Engineer: The target is the type I-E CRISPR-associated protein Cse2/CasB from Shewanella xiamenensis.

Target sequence: MSNLSPELSCLRWWQTLFLPAEQLKEHGLQTAPTLYKAQLKRCDSLSAIMLTEGFRALWLSLPTEIIEKATEQDFACWATLAGVLVYVKRDSKQKLAQVAGNKADGDKSVVSELRFAQLQDAKNAEELLRRMRRVLQQVDHEASVIALIKDVQQWFVEHYNFRPERADKRIAVQWAMDYYRAASAKK

Starting minibinder: SIKEEILKILEEIKNILRSIQASLKAILKNYGDYLSEEQQDIIYDMITLAEILIEEIMYIEELL

Co-folded model of the target and the binder:
């Protein structure tokens, strides 16, 4: 518990919501109450998420140092993650932007360029939450959980702390590169 | 037993909700090009509401 990275703690929390009990035994975990998913999916704001039992379970699973030193922005980041990750039903190796860009039937990407641009243009955490949820719905709720955790953390760092000077290190540019590579691939 | 009858009814309700979800997904797949993004969002919200209800029914089943 206290020895896990916060990212791994968050992944384990997601696993308790979505993996069968047999797989959870491999990590020494128990199935979370089914109600956590319903509660979190119903929330359309960070303040509502922060009041749920599911978010409290995530928060309390984090290393004690993280909890004790958390800023308001750190707390909002974890709340955003709780609201986003409950929309992932299946973990995979593909990052969200890659799946969004993959071609569906014909030459069209699973997620349109316009919808994907809305995600890239998120200006605050509430917009990020809403727009990530819509992309996740369009990709049929399957994306890399650990990559999503890192993406949301990087978004918060860039928005509230430090934006990299190199454009290729910025999250929106990395999303665009992943999306358009997938959209340009021959089927 | 009453418990068995309740569980049977809950399973039937979940199946109805899944059928509603399937119909909504079919609308998005077959007619999505004729829908605005706002209209598509409404349909996605309905799919999510059905999923939430299924999860709440599963919680009720845990209590039985």
């Amino acid at each position: 518990m206290s020895n896990l990275s916060p990212e791994l703690s968050c992944l384990r929390w997601w696993q308790t919501l979505f993996l069968p009990a047999e797989q959870l035994k491999e990590h020494g975990l128990q199935t979370a109450p089914t109600l956590y998913k319903a509660q979190l999916k119903r929330c359309d704001s960070l303040s509502a998420i922060m009041l749920t039992e599911g978010f409290r379970a995530l928060w309390l699973s984090l290393p004690t140092e993280i909890i004790e030193k958390a800023t308001e922005q750190d707390f909002a980041c974890w709340a955003t993650l709780a609201g986003v990750l409950v929309y992932v039903k299946r973990d995979s190796k593909q990052k969200l932007a890659q799946v969004a860009g993959n071609k569906a039937d014909g030459d069209k990407s699973v997620v349109s360029e316009l919808r994907f641009a809305q995600l890239q243009d998120a200006k605050n955490a509430e917009e990020l939450l809403r727009r990530m949820r819509r992309v996740l719905q369009q990709v049929d709720h399957e994306a890399s959980v650990i990559a999503l955790i890192k993406d949301v953390q990087q978004w918060f760092v860039e928005h509230y702390n430090f934006r990299p000077e190199r454009a290729d290190k910025r999250i929106a540019v990395q999303w665009a590169m992943d999306y358009y590579r997938a959209a340009s691939a021959k089927k | 037993s009453i418990k068995e009858e309740i569980l049977k009814i809950l399973e039937e309700i979940k199946n109805i909700l899944r059928s509603i979800q399937a119909s909504l997904k079919a609308i998005l797949k077959n007619y999505g090009d004729y829908l605005s993004e706002e209209q598509q969002d409404i349909i996605y919200d309905m799919i999510t509401l059905a999923e939430i209800l299924i999860e709440e029914i599963m919680y009720i089943e845990e209590l039985l």

Analyst: All structures and outcomes here are predictions, with no binding measured.

Engineer: What does aspartate in place of the binder's Glu37 do?

Analyst: Computed binding drops sharply. Glu37 only grazes the target's Ser112, Leu114 and Arg115, yet with aspartate the binder has no reliable placement. The charge is unchanged, so the shorter reach may matter, though such faint contacts hardly explain so large a loss.

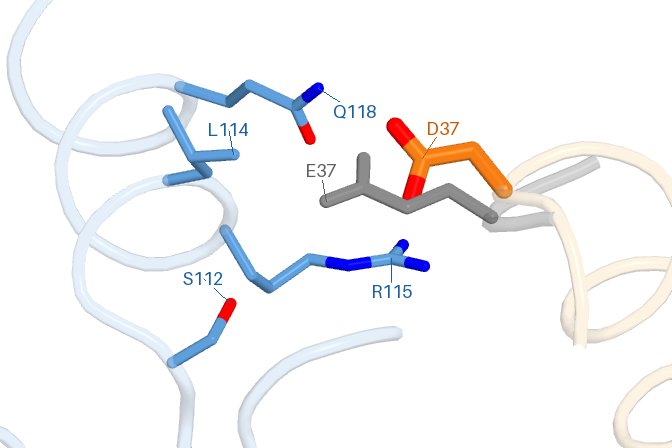
Aspartate (orange) in place of Glu37 (gray), overlaid on the earlier pose, with target Ser112, Leu114, Arg115 and Gln118 in blue. Dashes in these pictures mark polar contacts in a single prediction; a bond that most other predictions lack is treated as absent in the text.

Engineer: And threonine in place of the binder's Tyr44?

Analyst: That is expected to hurt badly. Tyr44 rests against the target's Gln137 and Gln138, and its backbone hydrogen-bonds to Gln137. With threonine, the docking becomes uncertain. A small, branched side chain probably cannot cover the surface that the ring does.

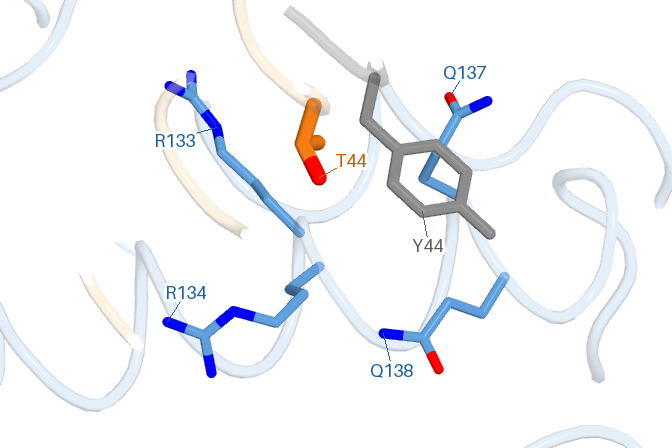
Threonine in place of Tyr44, with target Arg134, Gln137 and Gln138.

Engineer: How about glutamine in place of the binder's Met58?

Analyst: Computed binding stays about level. Either side chain just brushes the target's Thr34, suggesting that little depends on it. The binder's Glu55 picks up packing against Thr34 without evident benefit, and the starting design remains the running best.

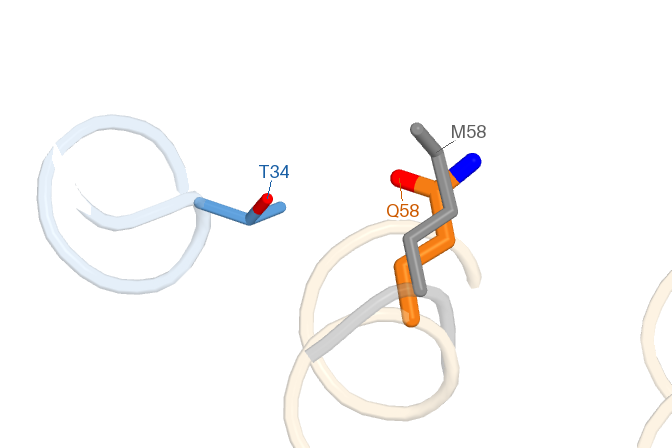
Glutamine in place of Met58, with target Thr34.

Engineer: What happens with methionine in place of the binder's Thr48?

Analyst: Computed binding goes far down. Thr48 hydrogen-bonds to the target's Gln137, whereas the methionine design finds no convincing position. Losing the hydroxyl, adding bulk in the middle of the interface, or both could be responsible.

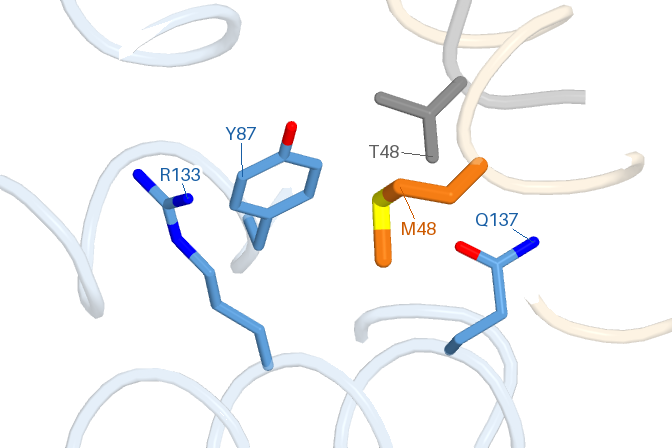
Methionine in place of Thr48, with target Tyr87, Arg133 and Gln137.

Engineer: Leucine in place of the binder's Glu55?

Analyst: This is expected to hurt a great deal. Glu55 lies against the target's Lys37 and Lys41, forms a salt bridge with Lys41 and hydrogen-bonds to the backbone of Ala38. Leucine leaves the binding mode unresolved. It cannot make those polar interactions and presumably offers too little in exchange.

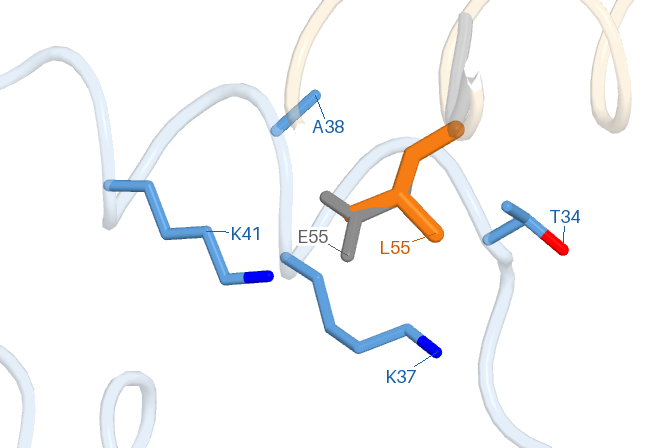
Leucine in place of Glu55, overlaid on the earlier pose, with target Lys37, Ala38 and Lys41.

Engineer: What about methionine in place of the binder's Asp45?

Analyst: Computed binding goes down, so the starting design is still the running best. Asp45 forms a salt bridge with the target's Arg134, and with neutral methionine no dependable complex emerges. That charge pair likely helps hold the binder's second helix in position.

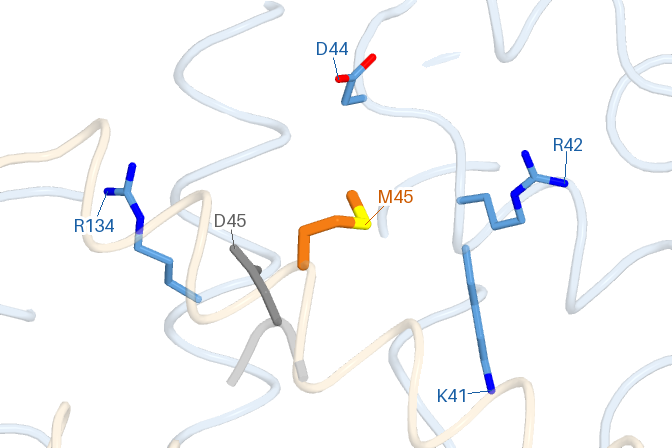
Methionine in place of Asp45, with target Lys41, Arg42 and Arg134.

Engineer: And methionine in place of the binder's Glu56?

Analyst: That is expected to help, and this design becomes the running best. A salt bridge to the target's Arg42 gives way to light contact with Ala38 and Arg42. Elsewhere, binder Glu37 gains packing against target Arg115, binder Thr48 meets target Tyr87, and the backbone of binder Glu55 hydrogen-bonds to target Thr34. The benefit may come from this wider settling, since methionine itself touches so little.

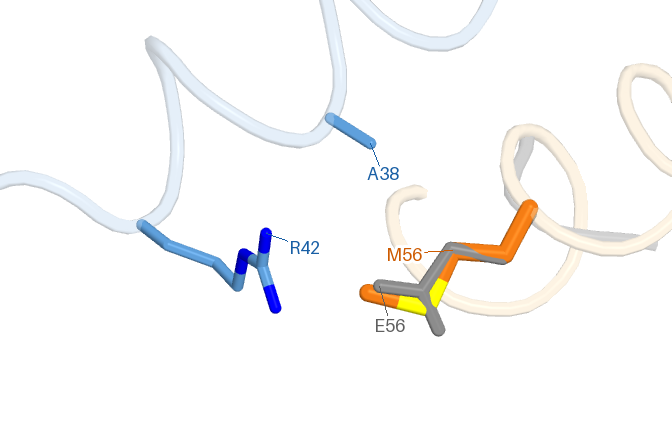
Methionine in place of Glu56, with target Ala38 and Arg42.

Engineer: With Met56 carried forward, what does tryptophan in place of the binder's Tyr44 do?

Analyst: Computed binding falls, so tyrosine stays. Tryptophan keeps the packing against the target's Gln137 and Gln138, adds Arg134 and makes a backbone hydrogen bond to Gln137. However, binder Glu37 shifts from target Arg115 to Leu114, binder Ile52 loses target Ala38, and binder Glu55 loses its bond to target Thr34. The larger ring may fit locally while disturbing the rest of the helix.

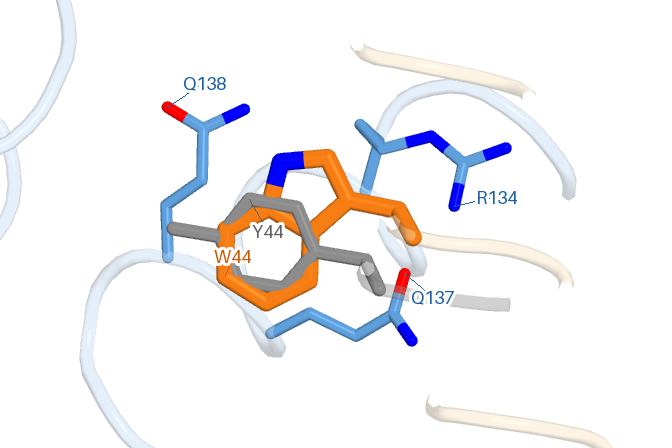
Tryptophan in place of Tyr44, with target Arg134, Gln137 and Gln138.

Engineer: How does leucine in place of the binder's Glu51 fare?

Analyst: It is expected to hurt severely. In the running best, Glu51 only skims the target's Lys41 and Lys89, but the leucine design cannot be placed with any certainty. Opposite charges attract without close packing, so the acid may contribute more than its contacts suggest.

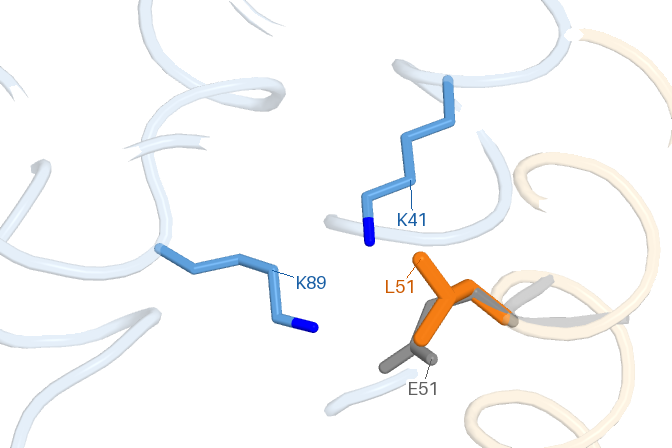
Leucine in place of Glu51, overlaid on the earlier pose, with target Lys41 and Lys89.

Engineer: Leucine in place of the binder's Met58?

Analyst: Computed binding is essentially unchanged, and methionine is retained. Met58 now sits against the target's Thr34, and leucine does likewise. Either nonpolar side chain seems adequate for this contact.

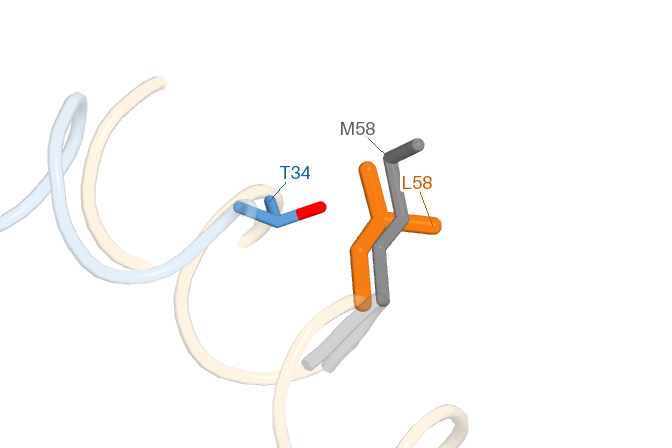
Leucine in place of Met58, with target Thr34.

Engineer: What about tyrosine in place of the binder's Glu51?

Analyst: Computed binding goes down steeply. The binder docks differently: where glutamate lay near the target's Lys41 and Lys89, tyrosine meets Trp59, Ala70, Glu72 and Phe75 and hydrogen-bonds to the Ala70 backbone. These contacts belong to a much less favored arrangement, so they are no sign of improvement.

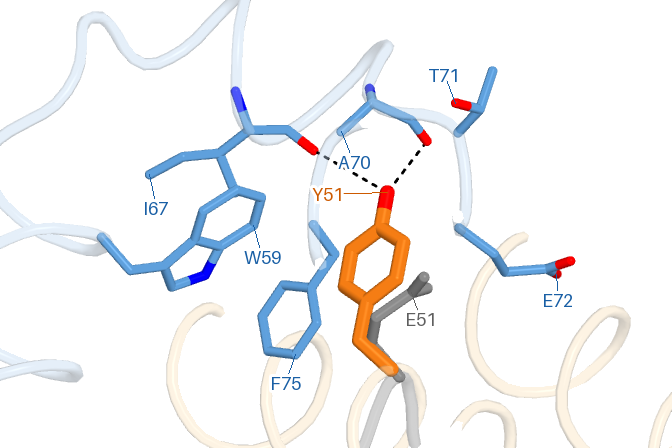
Tyrosine in place of Glu51, with the binders overlaid beside target Trp59, Ala70, Glu72 and Phe75.

Engineer: And tyrosine in place of the binder's Glu55?

Analyst: Computed binding goes up, making this the running best. Glutamate's salt bridge to the target's Lys41 and its hydrogen bonds to Thr34 and Ala38 disappear, while tyrosine lies across Thr34, Lys37, Ala38 and Lys41. Binder Glu37 gains packing with target Leu114, and binder Glu51 with target Lys41, though binder Tyr59 loses a backbone hydrogen bond to target Thr34.

Lysine has a long hydrocarbon stem, and a broad ring may cover such stems well enough to repay the lost polar bonds. The smaller leucine apparently cannot, although that replacement is in the starting design.

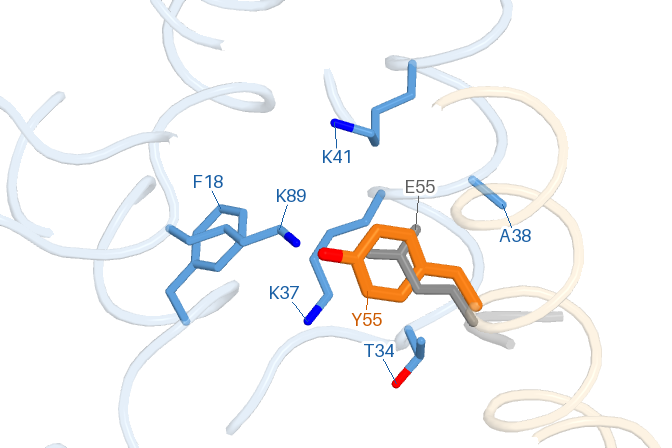
Tyrosine in place of Glu55, with target Thr34, Lys37, Ala38 and Lys41.

Engineer: Keeping Tyr55, what comes of tyrosine in place of the binder's Met56?

Analyst: It is expected to help, and Tyr56 joins the running best. Methionine makes only glancing contact with the target's Ala38 and Arg42, whereas tyrosine settles against Leu35 and Ala38. Both are nonpolar, so the ring plausibly shields a hydrophobic patch that glutamate and methionine leave more exposed.

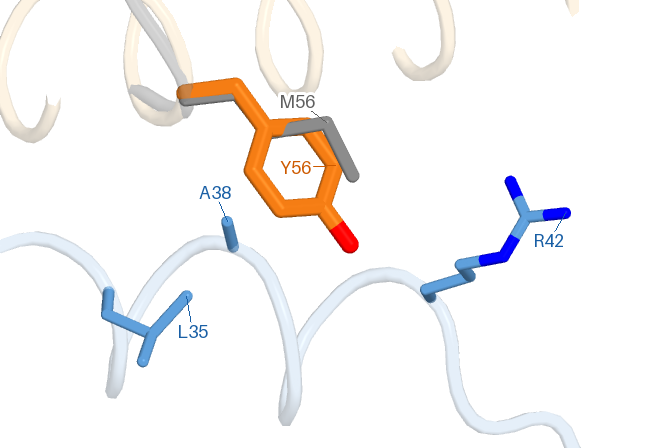
Tyrosine in place of Met56, with target Leu35, Ala38 and Arg42.

Engineer: Aspartate in place of the binder's Glu51?

Analyst: Computed binding holds about steady, so glutamate stays. Glu51 now packs against the target's Lys41 and forms a salt bridge with Lys89. Aspartate preserves both and adds a bridge to Lys41, which gains packing from binder Thr48 and loses it from binder Tyr55. Charge seems to matter more than length here.

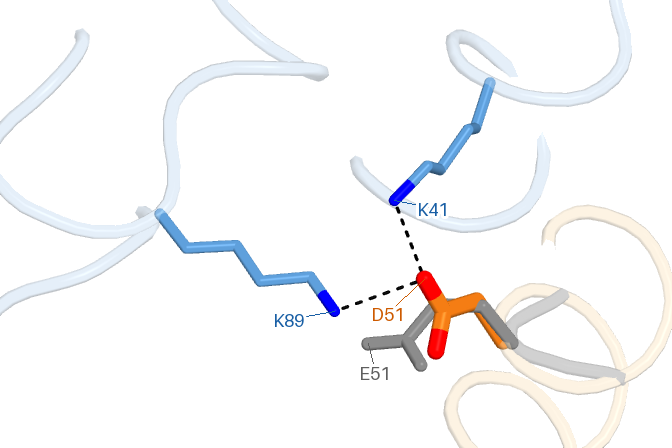
Aspartate in place of Glu51, with target Lys41 and Lys89.

Engineer: What does alanine in place of the binder's Tyr59 do?

Analyst: It is expected to make little difference, and the running best keeps tyrosine. The ring contacts the target's Pro33 and Leu35, while alanine reaches only Leu35. The contact with Pro33 therefore looks dispensable.

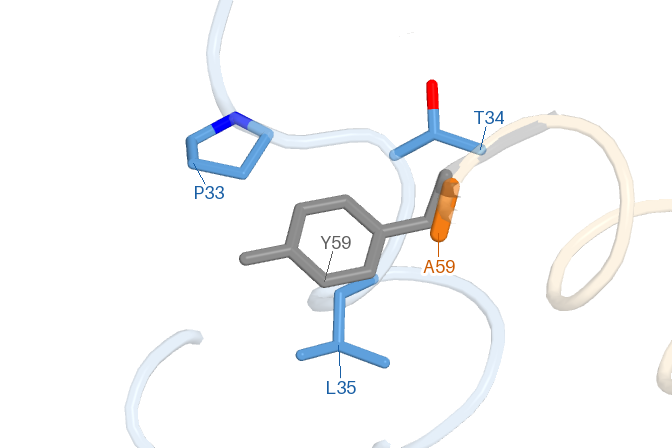
Alanine in place of Tyr59, with target Pro33, Thr34 and Leu35.

Engineer: And lysine in place of the binder's Glu51?

Analyst: Computed binding plunges. The contacts with the target's Lys41 and Lys89 vanish, and the binder takes another position, with its new lysine against target Phe75. Repulsion between like charges is plausible, but leucine and tyrosine also fare badly here, so losing the acid may be enough.

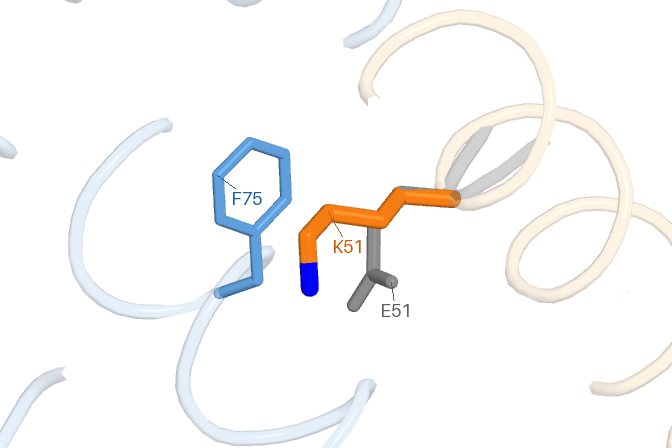
Lysine in place of Glu51, with the binders overlaid beside target Phe75.

Engineer: Which design comes out best overall?

Analyst: The one with tyrosine in place of both Glu55 and Glu56. Its predicted binding is far better than the starting design's, and its interface is modelled with confidence.

Final sequence: SIKEEILKILEEIKNILRSIQASLKAILKNYGDYLSEEQQDIIYDMITLAEILIYYIMYIEELL

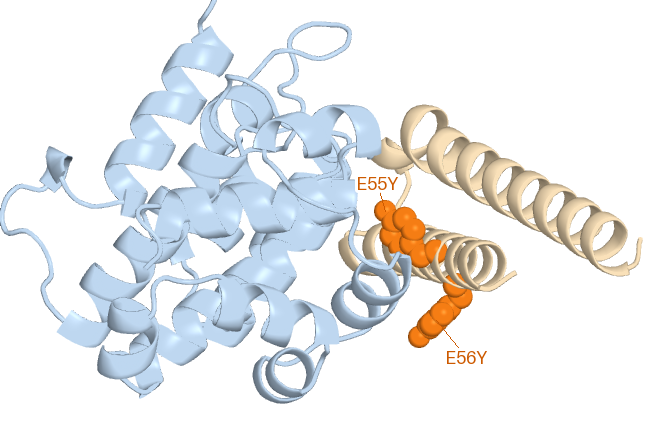
The final complex, with the target pale blue, the binder pale orange and binder Tyr55 and Tyr56 as orange spheres.

Engineer: So what does this target want from a binder?

Analyst: The predictions favor a helix that offers acids to the target's basic residues and aromatic rings to its stretch from Thr34 to Lys41. Binder position 37 prefers glutamate over aspartate, reaching target Arg115 and Gln118. Binder Asp45 pairs with target Arg134, and position 51 takes either acid beside target Lys41 and Lys89. Tyrosine suits binder positions 55 and 56, even at the cost of salt bridges, while binder Tyr44 and Thr48 supply a ring and a small hydrogen-bonding side chain at target Gln137.

Binder positions 58 and 59 appear tolerant. The binder's Asp33, Asp41, Ile52 and Glu62 also make contacts, but no replacement tests their importance. The predictions argue against removing the negative charge at 45 or 51, shortening the acid at 37, or using threonine or tryptophan at 44, methionine at 48 or leucine at 55.